A tryptophan sits in a loop beside an open β-strand edge on the target, an acyl-CoA thioesterase from Cellvibrionaceae. A 78-residue minibinder is modelled against this site. Nothing here is measured in a lab: the structures are computed, and each effect is judged from a prediction of the interface.

Target: MLQPVAGQKIISETRMQIPFFDVDSLNIVWHGNYCKYFEVARCELLDKIGYDYTTMRDTGFAFPIVEMKIKYILPLRFQQNVLVRVELLEWEHRLKCDYKILDAETLAVHTTATSIQAAVALGDQHLQLVCPSVFTDKVAQYQMKLAEGALQ

Starting binder: GRFKVDLFSYPNVSDDPDEFILRGRLNKKGNVVFRATVKVGGRVFLAVLVVPLEERDEALEEFLEVVEDYVEEELKKQ

Here is the predicted structure of the unmutated complex.
Amino acid sequence: MLQPVAGQKIISETRMQIPFFDVDSLNIVWHGNYCKYFEVARCELLDKIGYDYTTMRDTGFAFPIVEMKIKYILPLRFQQNVLVRVELLEWEHRLKCDYKILDAETLAVHTTATSIQAAVALGDQHLQLVCPSVFTDKVAQYQMKLAEGALQ
Amino acid sequence: GRFKVDLFSYPNVSDDPDEFILRGRLNKKGNVVFRATVKVGGRVFLAVLVVPLEERDEALEEFLEVVEDYVEEELKKQ
Repeated sequence: MLQPVAGQKIISETRMQIPFFDVDSLNIVWHGNYCKYFEVARCELLDKIGYDYTTMRDTGFAFPIVEMKIKYILPLRFQQNVLVRVELLEWEHRLKCDYKILDAETLAVHTTATSIQAAVALGDQHLQLVCPSVFTDKVAQYQMKLAEGALQ
Repeated sequence: GRFKVDLFSYPNVSDDPDEFILRGRLNKKGNVVFRATVKVGGRVFLAVLVVPLEERDEALEEFLEVVEDYVEEELKKQ
């Protein structure tokens, strides 16, 4: 078994502009619409790791959300440009991510969030107590890639 | 909709930031219990939906839409 590589954050930022279809009559984003912003950012990070949702399906797993917690500090408004930052915090037992939404110009934090996803085997729909090795091996490989880049 | 969501609200006495919490839990009968807590506009909204496990993905999509509609409607009454 390869030793885990310490030190580098597994993090990604996705730039987005808030569309008018997402805002309510007060011109602010409805609280339920934030999950899709986090999903887009998480998908981008998982793609960099090499374990996107297509790979999840092809290896026989789904990763349903067990918990999503969002704290709204400042509202998001129509046409606002934001950075959605996602960090992968845990991958051995659950897929746990931390999120921030920042104003792209001022870098003010508008939102913080966490998500926890658990692996479910597609064949029998049983909840897995640990993440599949095919996922955790990809994370370990990505960590090694980050460590090599940091030395250069 | 197709799924019956239990909803209610009460005043929020906290000055904590607005918050949304969604949880999904499998009960002993093989049903998924979705629970959402939304703190917004000086109110706390609670929503609960219980569905068979096999319906969970479709039910969650409708659940979130129902919660959104209810919160928006209730806030307009203020």

The binder's second strand and the loop before it pair with the target from Val66 to Tyr72, while the binder's helix lies against the target's Trp30. Each design is made from the best so far, called the reference, and compared with it.

The first design combines Leu7Phe and Gly24Val, which on this prediction would make binding much stronger. Binder position 7, in the first strand, makes no steady target contact before or after. In the pairing strand, Val24 keeps glycine's backbone hydrogen bond with the target's Val66 and adds side-chain packing against it. Valine also suits a β-strand, making it the likelier contributor, though this pair cannot separate the two. Both replacements carry forward.

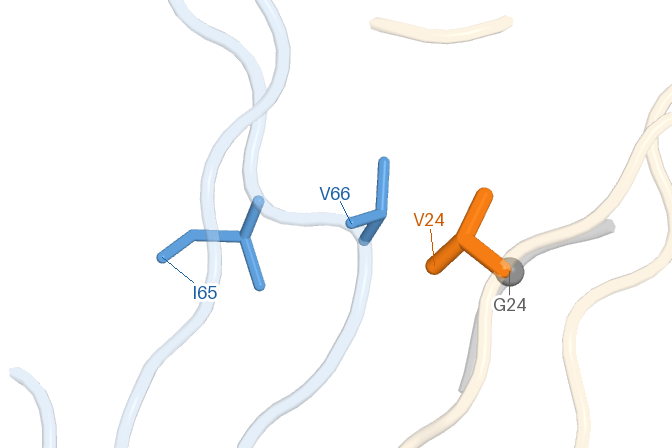
Gly24Val beside the target's Ile65 and Val66, with the old residue gray, the new one orange and the target's residues blue. Throughout, dashed lines are the polar contacts of just the one model drawn; only those that persist from model to model count as bonds in the text.

Following Glu68Met, predicted affinity increases. The glutamate in the binder's helix hydrogen-bonds to the target's Trp30 and packs against it. Methionine gives up that bond but touches both Trp30 and the target's Gly32, suggesting that a flexible nonpolar chain suits this loop better than a charge. This design becomes the reference.

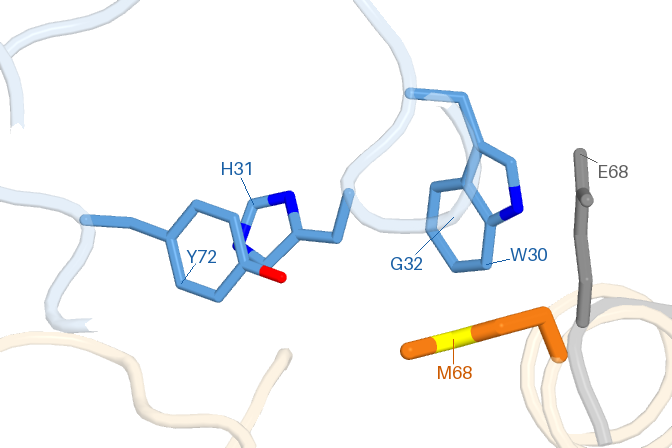
Glu68Met with the target's Trp30, His31, Gly32 and Tyr72.

The Asp18Ile variant is set against the reference, and its modelled binding is far inferior. From the binder's loop, aspartate hydrogen-bonds to the target's His31 and packs against it. Isoleucine does neither, although it keeps the backbone bond and packing with the target's Tyr72. The small polar side chain probably fits the histidine better.

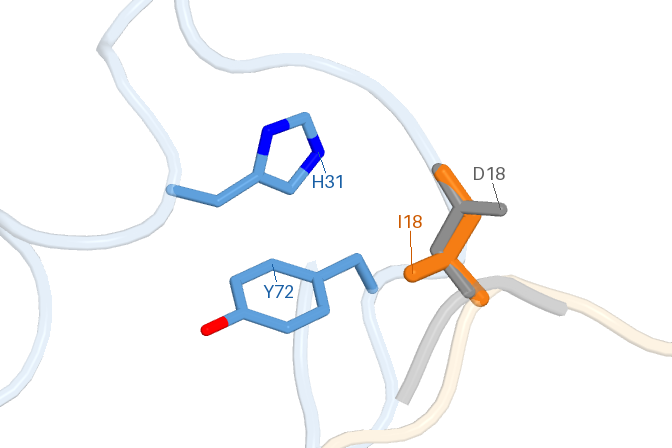
Asp18Ile with the target's His31 and Tyr72.

Predicted binding after Leu22Glu and Arg23Val is much worse than the reference's, and the binder has no reliable placement. In the pairing strand, Leu22 had packed against the target's Met68, and Arg23 had formed a salt bridge with the target's Glu67. Putting a charge at a nonpolar contact and removing an ion pair could each be costly.

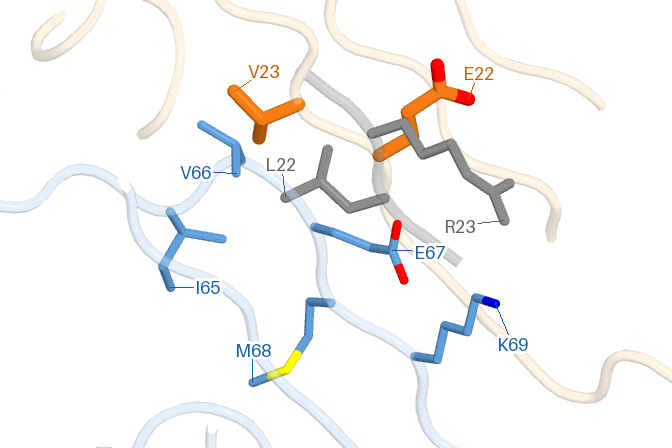
Leu22Glu and Arg23Val laid onto the reference pose, along the target's Ile65 to Lys69.

Consider Phe20His, which tends to worsen predicted binding sharply. The phenylalanine in the pairing strand rests on the target's Met68, Ile70 and Tyr72. With histidine, the model cannot settle on a pose, perhaps because a smaller, more polar ring covers this hydrophobic patch poorly.

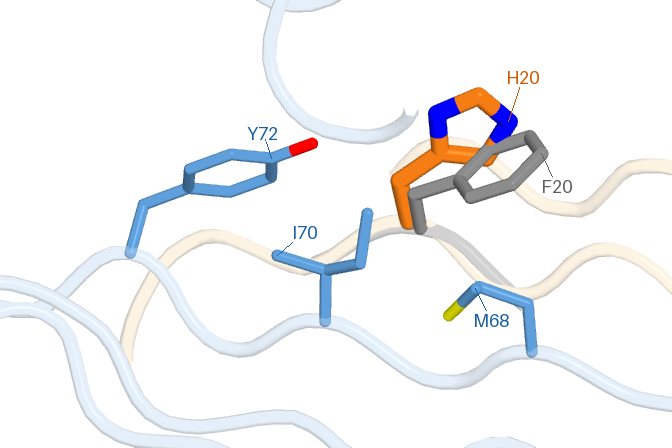
Phe20His with the target's Met68, Ile70 and Tyr72.

It would seem that Val24Thr with Met68Glu leaves computed affinity far lower. Threonine keeps the contacts with the target's Val66 and adds a hydrogen bond to the backbone of its Ile65. Glutamate regains its bond to the target's Trp30 but loses Gly32. The added polar bonds apparently do not pay for making two nonpolar positions polar, though each replacement's share is unknown.

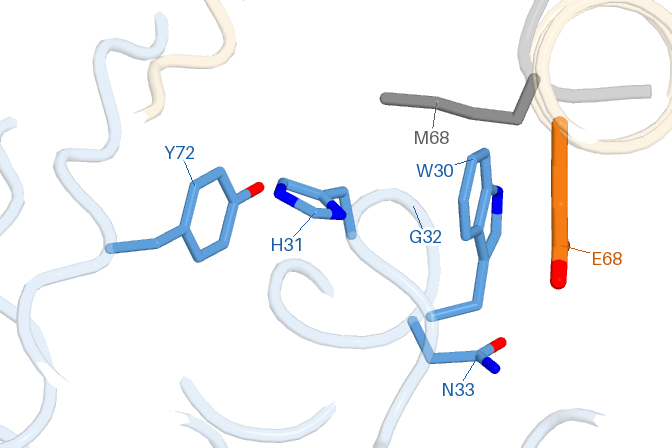
Met68Glu with the target's Trp30, His31, Gly32, Asn33 and Tyr72.

On this prediction, Glu19Gly would make binding much weaker. Glutamate at the start of the pairing strand lies against the target's Lys71, which glycine only grazes. The binder's Asp18 and Leu22 also lose side-chain contacts, so glycine's flexibility may loosen the whole strand.

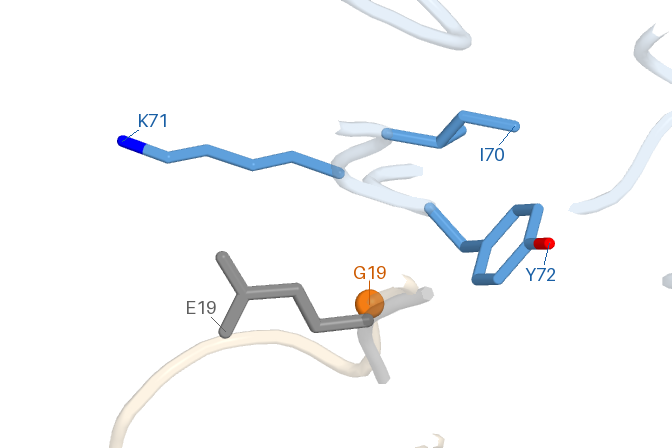
Glu19Gly with the target's Ile70, Lys71 and Tyr72.

With Asp18Met, expected affinity decreases. Methionine still packs against the target's His31 and Tyr72 but forms no hydrogen bond to the histidine. Keeping that packing may be why it costs less than isoleucine does.

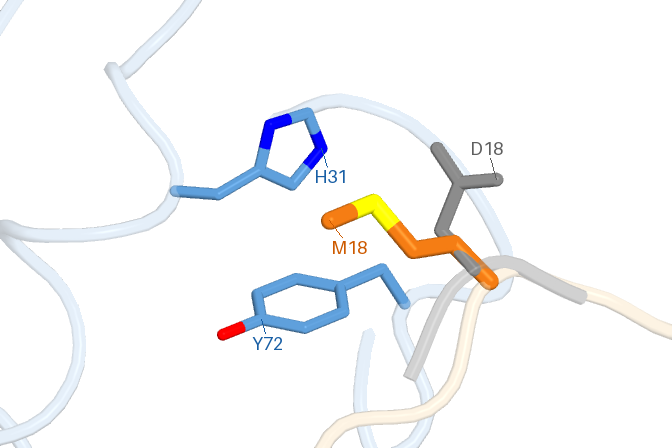
Asp18Met with the target's His31 and Tyr72.

Set against the reference, the Arg56Lys variant is practically indistinguishable in predicted binding. Arginine reaches from the binder's helix to lie against the target's Pro64 and Val120 and hydrogen-bond to its Gln125. Lysine keeps only the hydrogen bond, so the packing seems dispensable. The reference keeps its arginine.

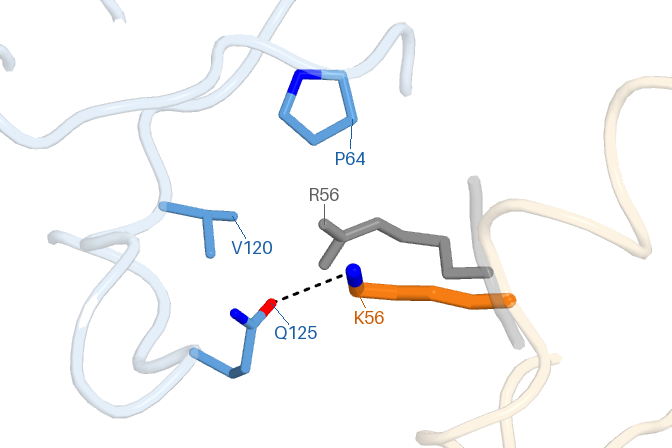
Arg56Lys with the target's Pro64, Val120 and Gln125.

Modelled binding after Val24Pro is far worse than the reference's. Proline touches the target's Ile65 and Val66, but the backbone hydrogen bond with Val66 disappears. Proline has no amide hydrogen to donate and fits poorly in a strand, which likely explains the loss.

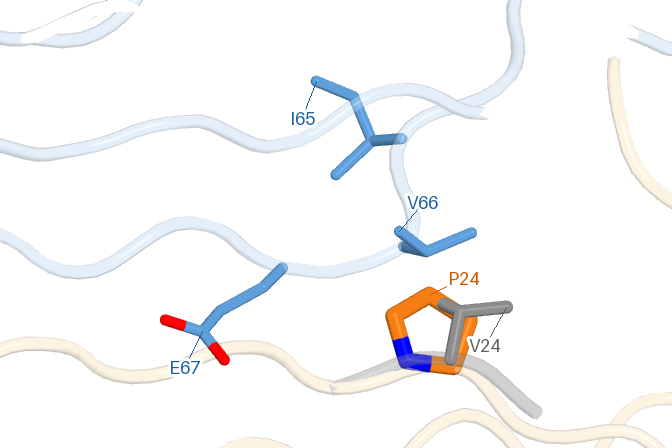
Val24Pro with the target's Ile65, Val66 and Glu67.

Consider Val40Asn with Arg56Tyr, a pair that tends to leave predicted binding alone. In the binder's third strand, asparagine only brushes the target's His31, where valine packed. Tyrosine stays against the target's Pro64 and hydrogen-bonds to the backbone of its Ile65 instead of to Gln125. The binder's Asp18 also loses its hydrogen bond to His31, so that bond alone may not explain aspartate's advantage. Neither replacement is kept.

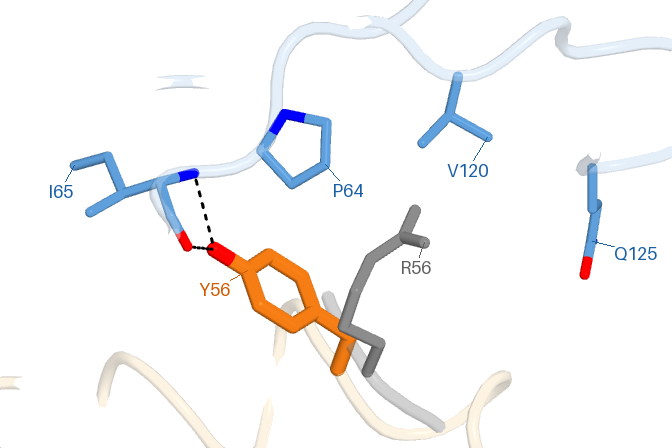
Arg56Tyr with the target's Pro64, Ile65, Val120 and Gln125.

It would seem that Arg56Phe with Met68Ala leaves predicted affinity much lower. Phenylalanine retains only the contact with the target's Pro64, while alanine scarcely reaches the target's Trp30 and misses Gly32. Since binder position 56 tolerates other residues, the shortened side chain at 68 is the likelier cause.

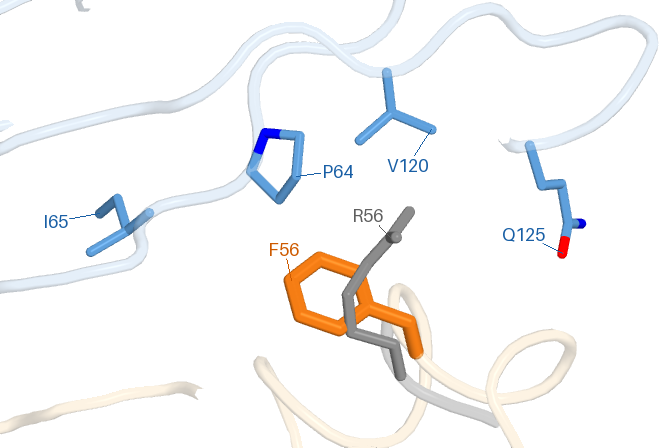
Arg56Phe with the target's Pro64, Ile65, Val120 and Gln125.

On this prediction, Glu19Leu with Arg23Glu would make binding far weaker. The binder adopts a different pose, in which leucine has no lasting contact to replace glutamate's with the target's Lys71. At binder position 23, the salt bridge to the target's Glu67 gives way to two neighbouring negative charges, a plausible source of repulsion.

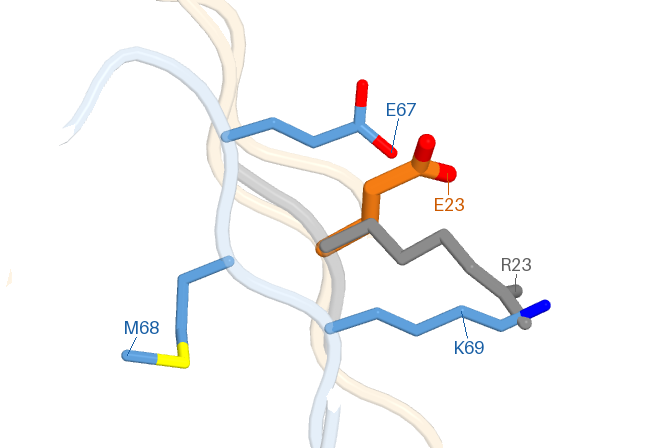
Arg23Glu with the target's Glu67, Met68 and Lys69, the old binder laid onto the new pose.

Following Asp18Gln and Leu22Phe, computed affinity decreases steeply. Glutamine keeps a hydrogen bond to the target's His31 but no longer packs against it. Phenylalanine touches the target's Ile65 as well as its Met68, while the binder's helix loses contact with the target's Pro64 and Gln125. The larger side chains may shift the fit, but the contacts do not show which is responsible.

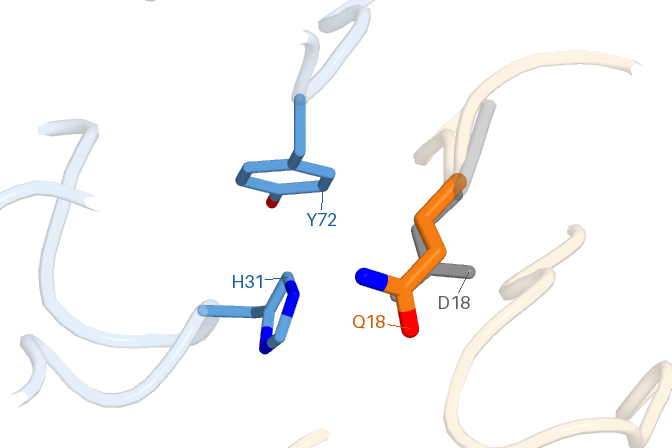
Asp18Gln with the target's His31 and Tyr72.

The Val24Gly variant is set against the reference, and its predicted binding is inferior. The backbone bond with the target's Val66 survives, but the side-chain packing goes. Because the binder keeps Phe7, this reversal shows that valine contributes in its own right, probably through both packing and strand preference.

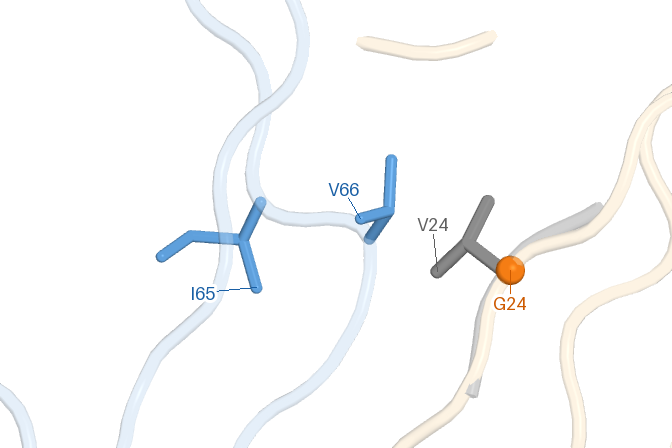
Val24Gly with the target's Ile65 and Val66.

Expected binding after Pro17Leu and Arg56Asp is on par with the reference's. Leucine in the binder's loop gains a contact with the target's Ile73, while aspartate loses all of arginine's steady contacts. Unless the effects cancel, neither position matters much. The binder's Glu19 also leaves the target's Lys71, hinting that glycine's earlier cost involves more than that contact. The reference stands.

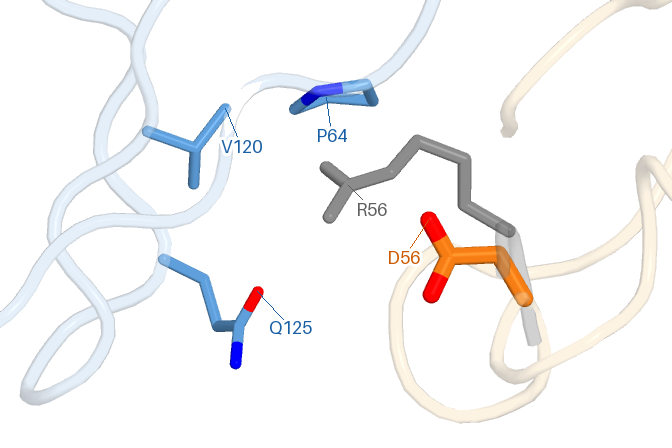
Arg56Asp with the target's Pro64, Val120 and Gln125.

Consider Glu19Asp with Phe20Asp, which tends to worsen modelled binding greatly. No dependable pose emerges. The first replacement shortens the side chain beside the target's Lys71, and the second puts a charge where a ring covered the target's Met68, Ile70 and Tyr72. Given the histidine result, losing phenylalanine could be enough, and aspartate is also a poor strand former.

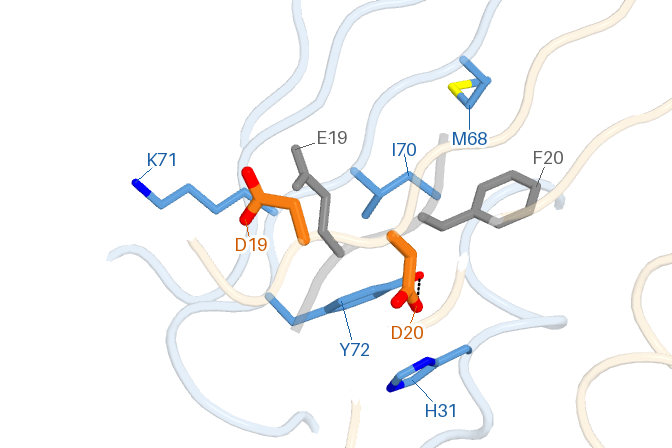
Phe20Asp and Glu19Asp with the target's His31, Met68, Ile70, Lys71 and Tyr72.

It would seem that Ile21Val with Leu53Val leaves predicted affinity about where it was. In the pairing strand, valine packs against the target's Lys69 as isoleucine does. In the helix, the shorter side chain loses the target's Gln125, apparently a minor contact. Neither replacement carries forward.

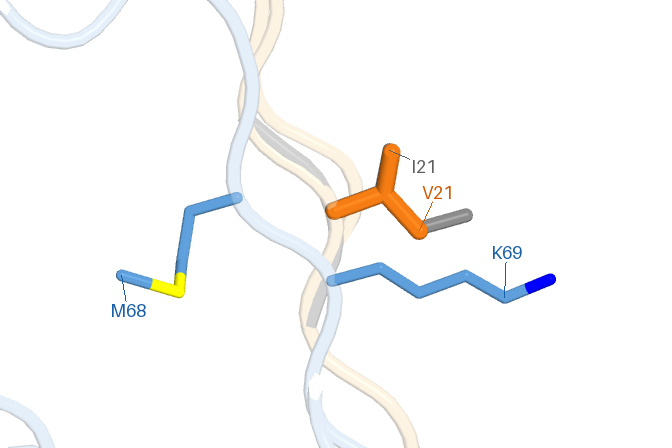
Ile21Val with the target's Met68 and Lys69.

On this prediction, Phe20Trp with Leu22Met would make binding much weaker. Tryptophan keeps phenylalanine's contacts and reaches the target's Cys35 too, while methionine keeps leucine's backbone bond with the target's Met68 but loses its packing. The bulkier ring may crowd the patch, or the lost packing may matter more; the pair leaves this open.

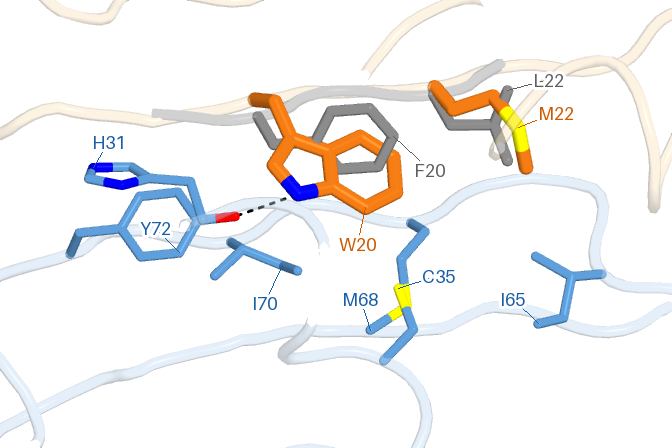
Phe20Trp and Leu22Met with the target's His31, Cys35, Ile65, Met68, Ile70 and Tyr72.

The best design overall carries Leu7Phe, Gly24Val and Glu68Met. It has a confidently modelled interface and is predicted to bind far better than the starting binder.

Final binder: GRFKVDFFSYPNVSDDPDEFILRVRLNKKGNVVFRATVKVGGRVFLAVLVVPLEERDEALEEFLEVVMDYVEEELKKQ

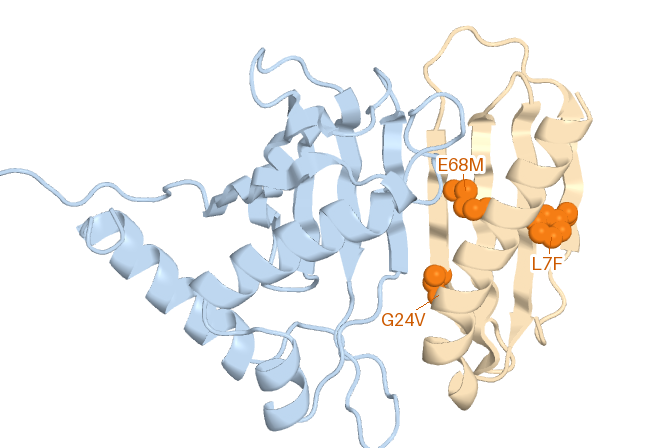
The final complex, with the target pale blue, the binder pale orange and the side chains that differ from the start as orange spheres.

The predictions favor a binder that extends the target's sheet, with backbone hydrogen bonds from binder positions 18, 20, 22 and 24 to the target's Tyr72, Ile70, Met68 and Val66. They favor a small polar aspartate at 18 beside the target's His31, phenylalanine at 20 on the hydrophobic patch, and valine at 24 against Val66. From the helix, a long nonpolar side chain such as methionine at 68 suits the target's Trp30 and Gly32. The binder's Glu19 is worth keeping, as are Leu22 and a positive Arg23 facing the target's Glu67, although those last two are only changed in pairs.

Binder positions 17, 21, 40, 53 and 56 appear more forgiving. The things to avoid are glycine or proline in the pairing strand, polar or charged side chains at its nonpolar contacts, and nonpolar replacements at 18. Paired replacements also caution against a negative charge at 23, extra bulk at 20 or 22, and a short side chain at 68.